A nanobody against an archaeal TFIIB cyclin-like domain

The starting design is a 122-residue nanobody that sets all three CDR loops against a mostly helical surface of its target, a transcription factor TFIIB cyclin-like domain-containing protein from a Nitrosopumilales archaeon. Every structure here, and every gain or loss in binding, is a computational estimate rather than a measurement.

Target: MVIELDIRIPTVDPIKCIARIANQINLNQKIKQKAIKIMNAAIKSALSAGKSPMGLAASTLYLSCLINGCNNMGQTVFAQTAGVTEVTIRNICKNLRNHLDLS

Starting nanobody: QVQLQESGGGSVQAGGSLKLSCAASGRTSGILSMGWFRQAPGQDREFVATIWPRGTTEYADSVKGRFTISRDNAKNTGYLQMNSLKPEDTAVYYCAADSVFSDSGPNTFDYWGQGTQVTVSS

This is the structural model for those sequences.
């Protein structure tokens, strides 16, 4: 099962997506770093497979904002910036909260 | 916010087994990874094993096949089963944890126990 295939096949890195979304809406570094921490935990816990990289990124940023006591940014801002639906963010957030035991 | 307390250390003959426990208390929601490190006299602290919330594990090469990390999320407790112990495993073993609520970056541990001594006699 080990693959040495050429990795030039387009692959969207969800951690880079975090930076793109955060920079577009001017989120600070603390929020970005927490989202990356949540994203790494999701990847290590096999929660990222089959999900949109932009959806994952938006969801981790939304959760990071909630954890850091972020200003009143709702899911709509993250969905619009990431080009995904609010339903996508809501579903991913529910999955992450349940499986990573987030409050 | 998170306090960690190790238990289960002691002395054992080479080839023996020990099981370490790490009880987490305080703000235990949001714990992402739990890990074990060890420090032998005169050496730097060395990674032993890490476990993630859904059971994905990582081990140092020196312990693969002999040590098994596990966790019970309902009890907020991690475990390290150590089999086929060698004198080289003699060290103080530290439990560590990372929390989504800490300000550390990914792949770091902000919370540490006080350590438990493991001594393996030849």
């Amino acid at each position: 099962m080990v693959i040495e295939l050429d990795i030039r096949i387009p692959t969207v890195d969800p951690i880079k997506c975090i930076a793109r979304i955060a920079n577009q809406i001017n989120l600070n570094q603390k929020i970005k770093q927490k989202a990356i921490k949540i994203m790494n935990a999701a990847i290590k816990s096999a929660l990222s497979a089959g999900k949109s990289p932009m959806g994952l990124a938006a969801s981790t940023l939304y959760l990071s904002c909630l954890i850091n006591g972020c200003n009143n940014m709702g899911q709509t801002v993250f969905a619009q910036t990431a080009g995904v639906t609010e339903v996508t963010i809501r579903n991913i957030c529910k999955n992450l909260r349940n499986h990573l035991d987030l409050s | 916010q998170v306090q960690l307390q190790e238990s289960g250390g002691g002395s054992v003959q080479a080839g023996g087994s020990l099981k370490l426990s790490c009880a987490a208390s305080g703000r235990t929601s949001g714990i992402l990874s739990m890990g074990w490190f060890r420090q032998a006299p005169g050496q730097d602290r060395e990674f032993v094993a890490t476990i993630w919330p859904r059971g994905t594990t990582e081990y140092a090469d020196s312990v693969k096949g002999r040590f098994t990390i596990s966790r019970d999320n309902a009890k907020n407790t991690g475990y390290l089963q150590m089999n086929s112990l060698k004198p080289e495993d003699t060290a103080v073993y530290y439990c560590a944890a990372d929390s989504v609520f800490s300000d550390s970056g990914p792949n770091t541990f902000d919370y540490w126990g006080q350590g438990t001594q493991v001594t393996v006699s030849s």

Numbering is sequential along each chain, with no antibody scheme. CDR1 lies against the target's C-terminal tail, CDR2 covers target Lys44 and Ser45, and CDR3 surrounds target Lys34 and Lys37 with polar groups while reaching a hydrophobic patch at target Ile38, Ile67 and Leu102. Each round makes swaps in the template, the best nanobody so far.

Round 1. Arginine goes in place of Ser99, whose backbone hydrogen-bonds to target Lys37. Predicted affinity, set against the template, comes out far behind. No reliable pose emerges, perhaps because this part of CDR3 has no room for a long cation beside the target's lysines.

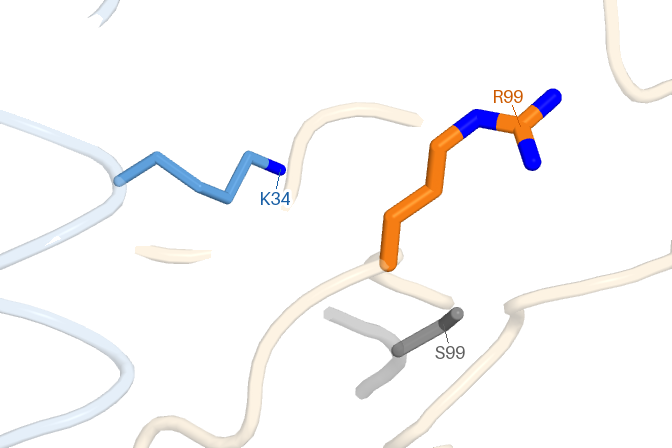
Arginine (orange) in place of Ser99 (gray), with target Lys34 (blue). The close-ups each come from a single predicted structure, whose polar contacts are dashed; the text counts only contacts that most of the models share.

Round 2. Tyrosine replaces Trp52, which rests on target Ala41 and Lys44; aspartate replaces Glu58, salt-bridged to that lysine; and valine replaces Ser104, hydrogen-bonded to target Lys37. Modelled binding suffers badly. The placement is uncertain, and although disturbed polar contacts to the lysines are a plausible cause, no single swap can be blamed.

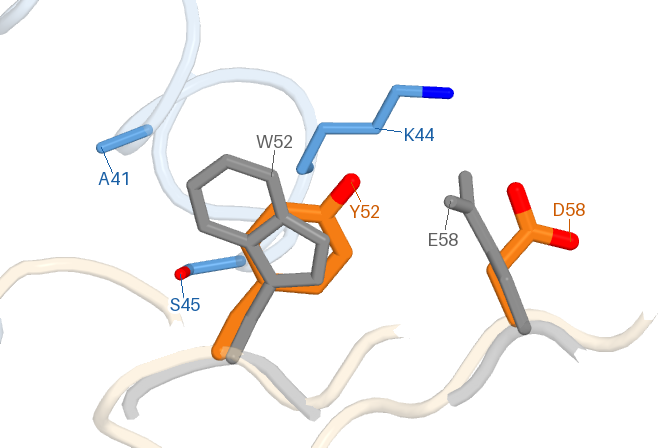
Tyrosine for Trp52 and aspartate for Glu58, with target Ala41, Lys44 and Ser45.

Round 3. Aspartate goes in place of Ser29, which hydrogen-bonds to target Ser103, with tyrosine again for Trp52 and alanine for Pro53, which leans on target Leu100. The result is predicted to be a much looser binder. Without a trustworthy pose, the contacts cannot say why.

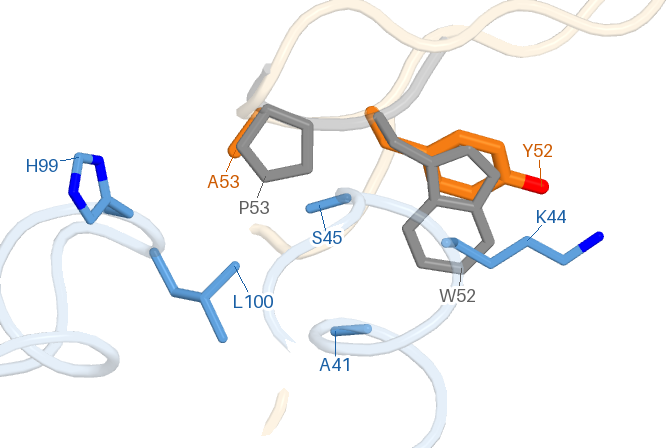
Tyrosine for Trp52 and alanine for Pro53, overlaid on the earlier pose, with target Lys44 and Leu100.

Round 4. Tyrosine replaces Ser102, which hydrogen-bonds to target Lys34 through its backbone and Lys37 through its hydroxyl. Introducing it sharply decreases computed affinity. The nanobody finds no convincing position; the ring may be too bulky to sit between these lysines.

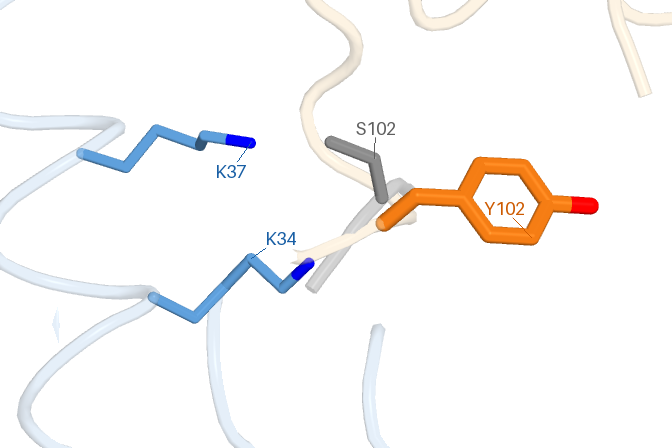
Tyrosine for Ser102, overlaid on the earlier pose, with target Lys34 and Lys37.

Round 5. Glutamate goes in place of Asp98, salt-bridged to target Lys37, and tyrosine in place of Phe101, which lies on target Ile67. The pair is predicted to improve binding and enters the template. Tyr101 keeps the ring contact and hydrogen-bonds to the backbone of target Ser103. Glu98 merely rests against target Lys37, which the nanobody's Leu32 stops touching. The added hydroxyl seems the likelier benefit, though the swaps are not separated.

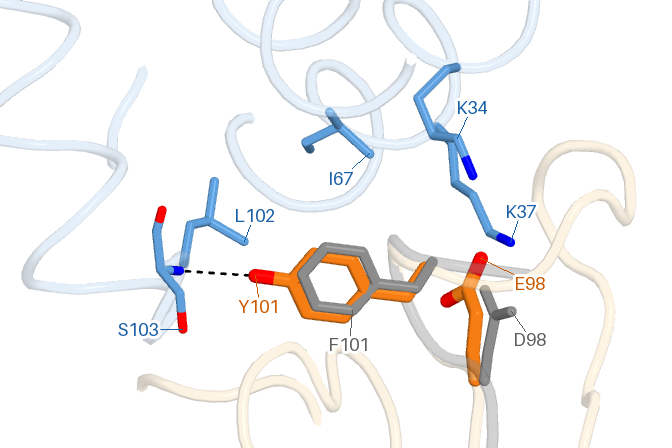
Tyrosine for Phe101 and glutamate for Asp98, with target Lys37, Ile67 and Ser103.

Round 6. Arginine replaces Gly30, hydrogen-bonded backbone to backbone with target Asp101, and leucine replaces Asn107, which grazes target Asn40. The prediction is a steep decline from the template. No dependable pose results; I suspect the glycine, which has more of a contact to lose.

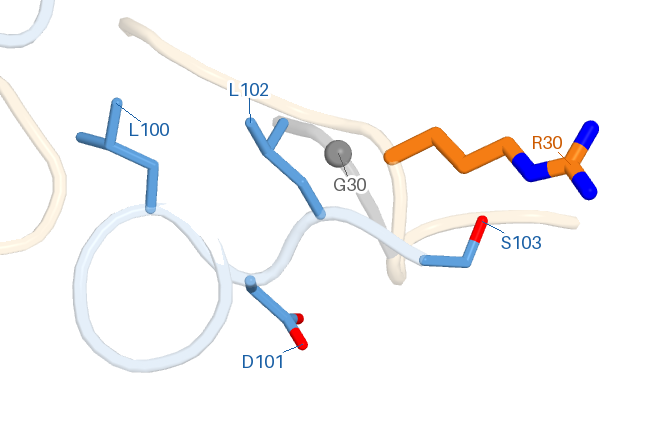
Arginine for Gly30, with target Leu100 through Ser103.

Round 7. Proline goes in place of that same Gly30, and arginine in place of Tyr101, the partner of target Ile67 and Ser103. Expected affinity falls far behind the template's. The pose is unresolved, but proline lacks an amide hydrogen and arginine is a poor substitute for a ring on isoleucine, so either could hurt.

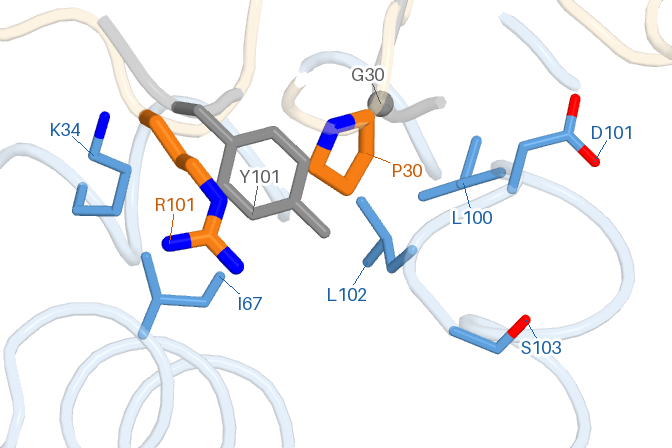
Arginine for Tyr101 and proline for Gly30, with target Ile67, Asp101 and Ser103.

Round 8. Alanine replaces Gly30 and phenylalanine replaces Tyr101, both bonded to the target's tail, while isoleucine replaces Gly105, which skims target Lys37. Binding suffers in the model. Both hydrogen bonds to the tail disappear, and the nanobody's Glu98 leaves target Lys37. New contacts around target Lys34 and Lys37 apparently fail to compensate.

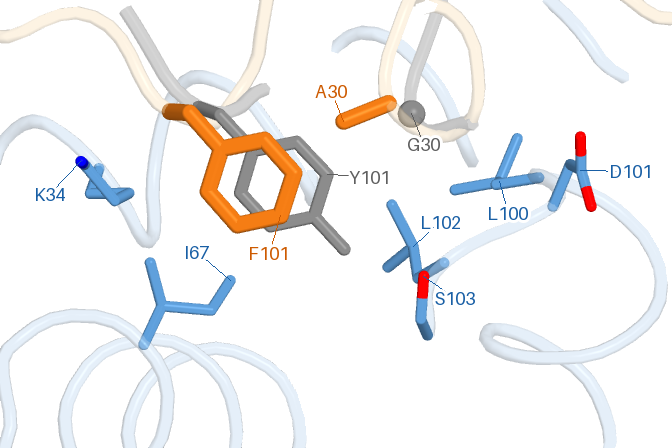
Phenylalanine for Tyr101 and alanine for Gly30, with target Ile67, Asp101 and Ser103.

Round 9. Alanine goes in place of Ser102, bonded to target Lys34 and Lys37; alanine in place of Pro106, lying on target Ile36 and Lys37; and glycine in place of Asn107, near target Asn40. This is a tighter predicted binder and becomes the template. Ala102 holds both lysines through its backbone, and Ala106 meets target Lys37 and Asn40. The nanobody's Asp103 gains a salt bridge to target Lys34, and its Leu32 regains target Lys37. Smaller residues may let the loop settle closer.

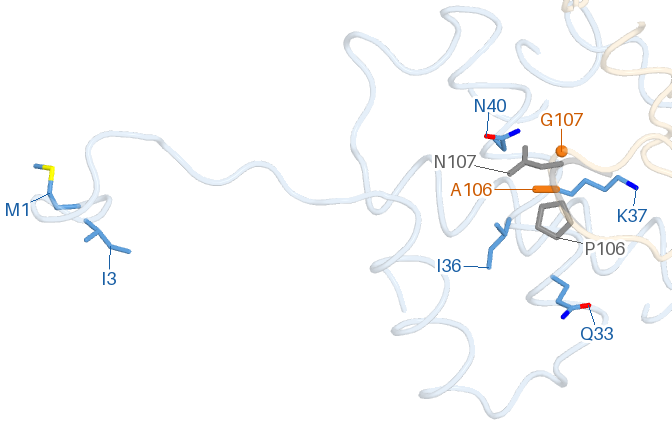
Alanine for Pro106 and glycine for Asn107, with target Ile36, Lys37 and Asn40.

Round 10. Tryptophan replaces Glu58, the partner of target Lys44; isoleucine replaces Val100, on the hydrophobic patch; and glutamate replaces Ala102, at target Lys34 and Lys37. Introducing these decreases predicted affinity. Trp58 touches the lysine without a salt bridge, Ile100 misses target Ile67, and the nanobody's Ser104 loses its backbone bond to target Lys37. Any of these could contribute.

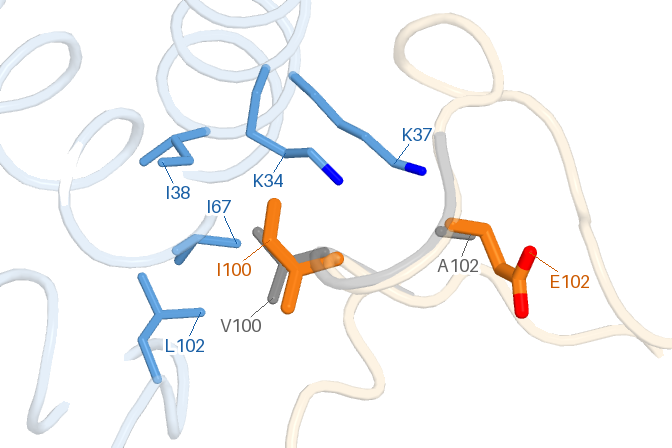
Isoleucine for Val100 and glutamate for Ala102, with target Lys34, Lys37, Ile38 and Ile67.

Round 11. Proline goes in place of Gly105, which only brushes target Lys37. The swap is expected to improve binding, and the template takes it up. The contacts are unchanged and do not explain the gain; proline may stiffen CDR3 in its bound shape.

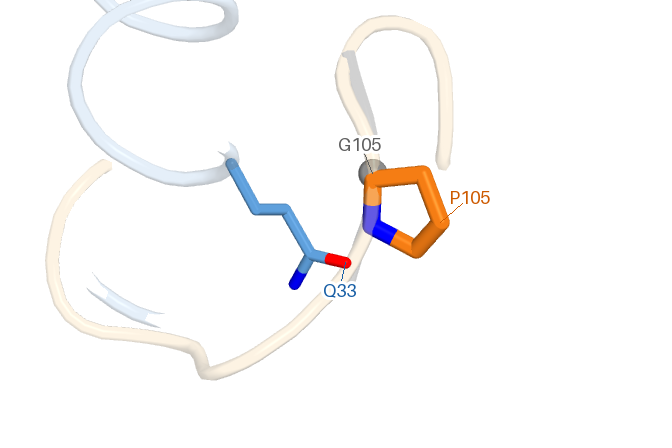
Proline for Gly105, with target Gln33.

Round 12. Threonine replaces Leu32, against target Lys37 and Ala41; serine replaces Thr56, bonded to the backbone of target Lys44; and arginine replaces Val100 on the hydrophobic patch. Computed affinity shows a large decline. There is no credible pose. Burying a charge in that patch is probably costly, though the other swaps may share the blame.

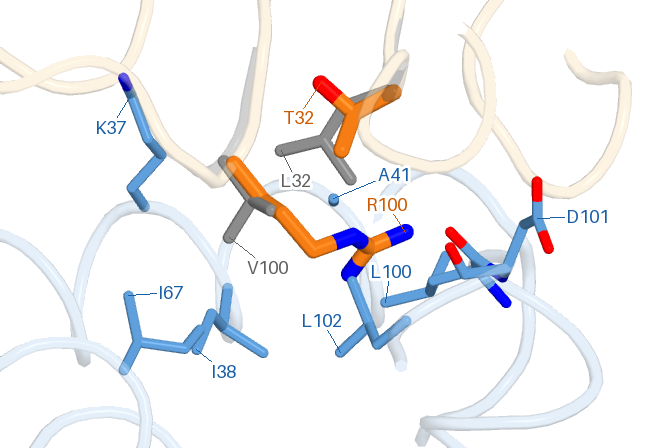
Arginine for Val100 and threonine for Leu32, overlaid on the earlier pose, with target Ile38, Ala41 and Ile67.

Round 13. Threonine goes in place of Tyr101, at target Ile67 and Ser103; valine in place of Ala106, at target Lys37 and Asn40; and leucine in place of Asp110, salt-bridged to target Lys37. Predicted affinity comes out far behind. The complex is poorly defined, and the lost ring, added bulk and lost charge are all candidates.

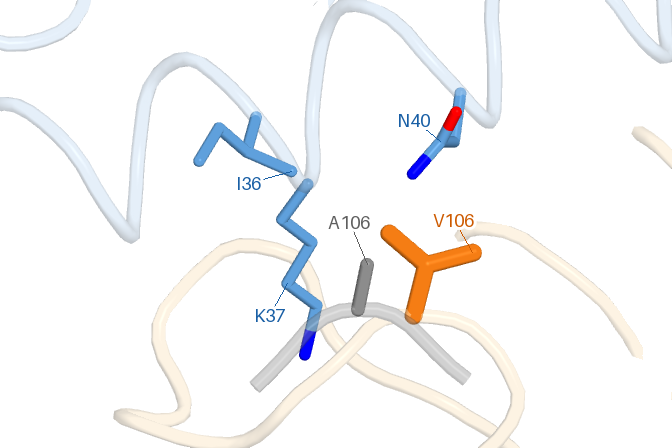
Valine for Ala106, with target Ile36, Lys37 and Asn40.

Round 14. Serine alone replaces Gly30, the backbone partner of target Asp101. Modelled binding suffers heavily. Ser30 makes no lasting target contact, and a new backbone bond from Tyr101 to target Lys34 does not make up for it. This isolates the glycine, suggesting that pairing with the tail needs a conformation or close approach that side chains hinder.

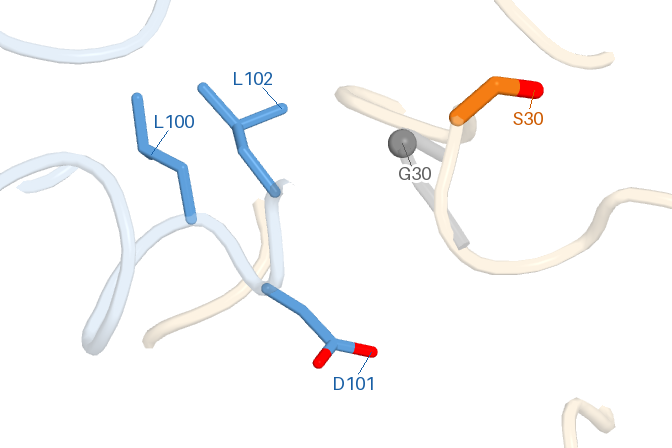
Serine for Gly30, with target Leu100, Asp101 and Leu102.

Round 15. Arginine replaces Ser29, now just grazing target Asp101; tyrosine replaces Gly30, bonded to that aspartate; and aspartate replaces Pro105, near target Lys37. The model gives a far looser binder. Arg29 reaches target Ser103, Tyr30 meets target Ile67 and Asp105 hydrogen-bonds to target Gln33. However, the CDR1 backbone pairing goes, Val100 loses target Lys34 and Leu102, and Glu98 loses target Lys37. Peripheral contacts seem to come at the expense of central ones.

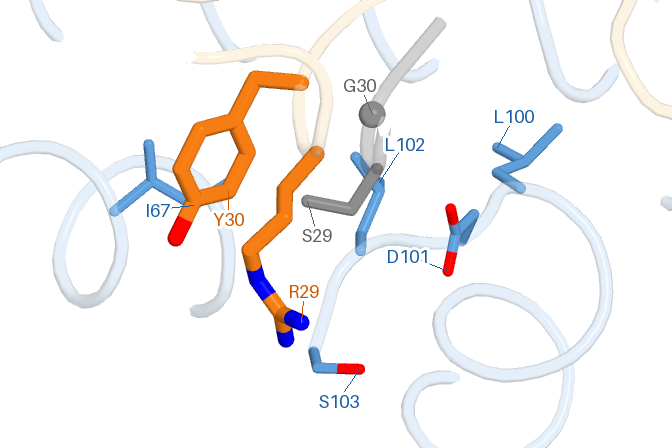
Tyrosine for Gly30 and arginine for Ser29, with target Ile67, Asp101 and Ser103.

Round 16. Alanine goes in place of Ser33, which has no stable target contact; tyrosine in place of Trp52, on target Ala41 and Lys44; and alanine in place of Pro53, on target Leu100. Introducing them increases predicted affinity, and all join the template. Tyr52 lies on target Lys44 and Ser45. Ala53 keeps the leucine contact and adds a backbone bond to target Ser45, plausibly through the amide hydrogen that proline lacks. Ala33 stays off the target. The same CDR2 pair fares badly in round 3, so Asp29 there, Ala33 here or the altered CDR3 presumably makes the difference.

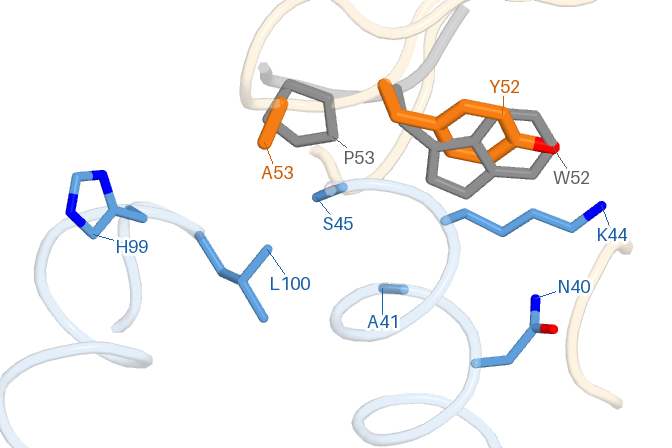
Tyrosine for Trp52 and alanine for Pro53, with target Lys44, Ser45 and Leu100.

Round 17. Tyrosine replaces Ser29, at the edge of the target's tail; asparagine replaces Arg54, lying across target Ser45, Leu47 and His99; and serine replaces Glu58, paired with target Lys44. These swaps are expected to impair binding. Asn54 hydrogen-bonds to target Ser45 and His99 but leaves Leu47. The salt bridge disappears, as do the bonds from the nanobody's Thr56 and Tyr101 to the target backbone, which probably outweighs the gains.

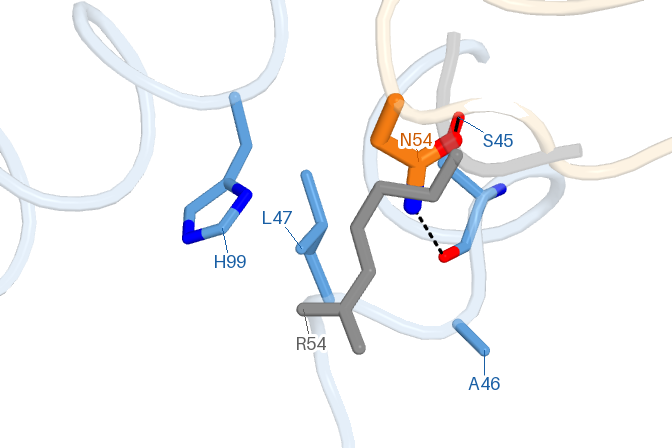
Asparagine for Arg54, with target Ser45, Leu47 and His99.

The best design is the template from round 16, carrying the swaps of rounds 5, 9, 11 and 16. It is predicted to bind far better than the start, with a confidently modelled interface.

Final nanobody: QVQLQESGGGSVQAGGSLKLSCAASGRTSGILAMGWFRQAPGQDREFVATIYARGTTEYADSVKGRFTISRDNAKNTGYLQMNSLKPEDTAVYYCAAESVYADSPAGTFDYWGQGTQVTVSS

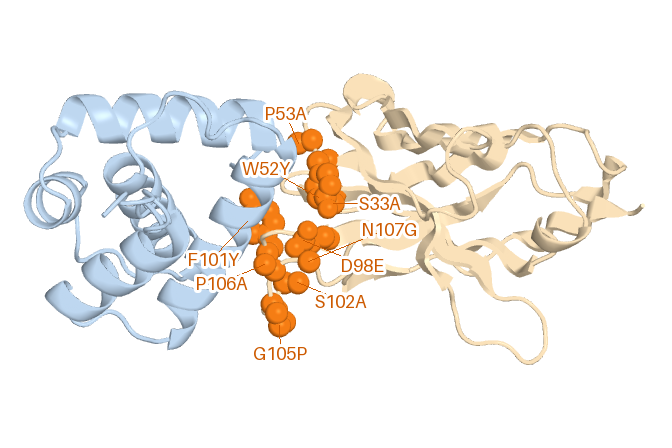
The final complex, with the target pale blue, the nanobody pale orange and changed side chains as orange spheres.

The predictions favor a binder that meets this target's lysines with acids and backbone oxygens: Glu58 at target Lys44, Asp103 at target Lys30 and Lys34, Asp110 at target Lys37, and the backbone of a CDR3 kept small at positions 99, 102, 104 and 106. They also favor modest hydrophobes, Val100 on the patch and Leu32 over target Ala41, with Tyr101 spanning target Ile67 and Ser103 and Gly30 pairing with the tail. Pro105 appears to support the loop, while Tyr52, Ala53 and Arg54 together suit the surface around target Ser45. They disfavor side chains at binder position 30 and bulk at 99 or 102, and, less certainly because those swaps come in groups, arginine at 100 or 101 and loss of the acids facing the lysines.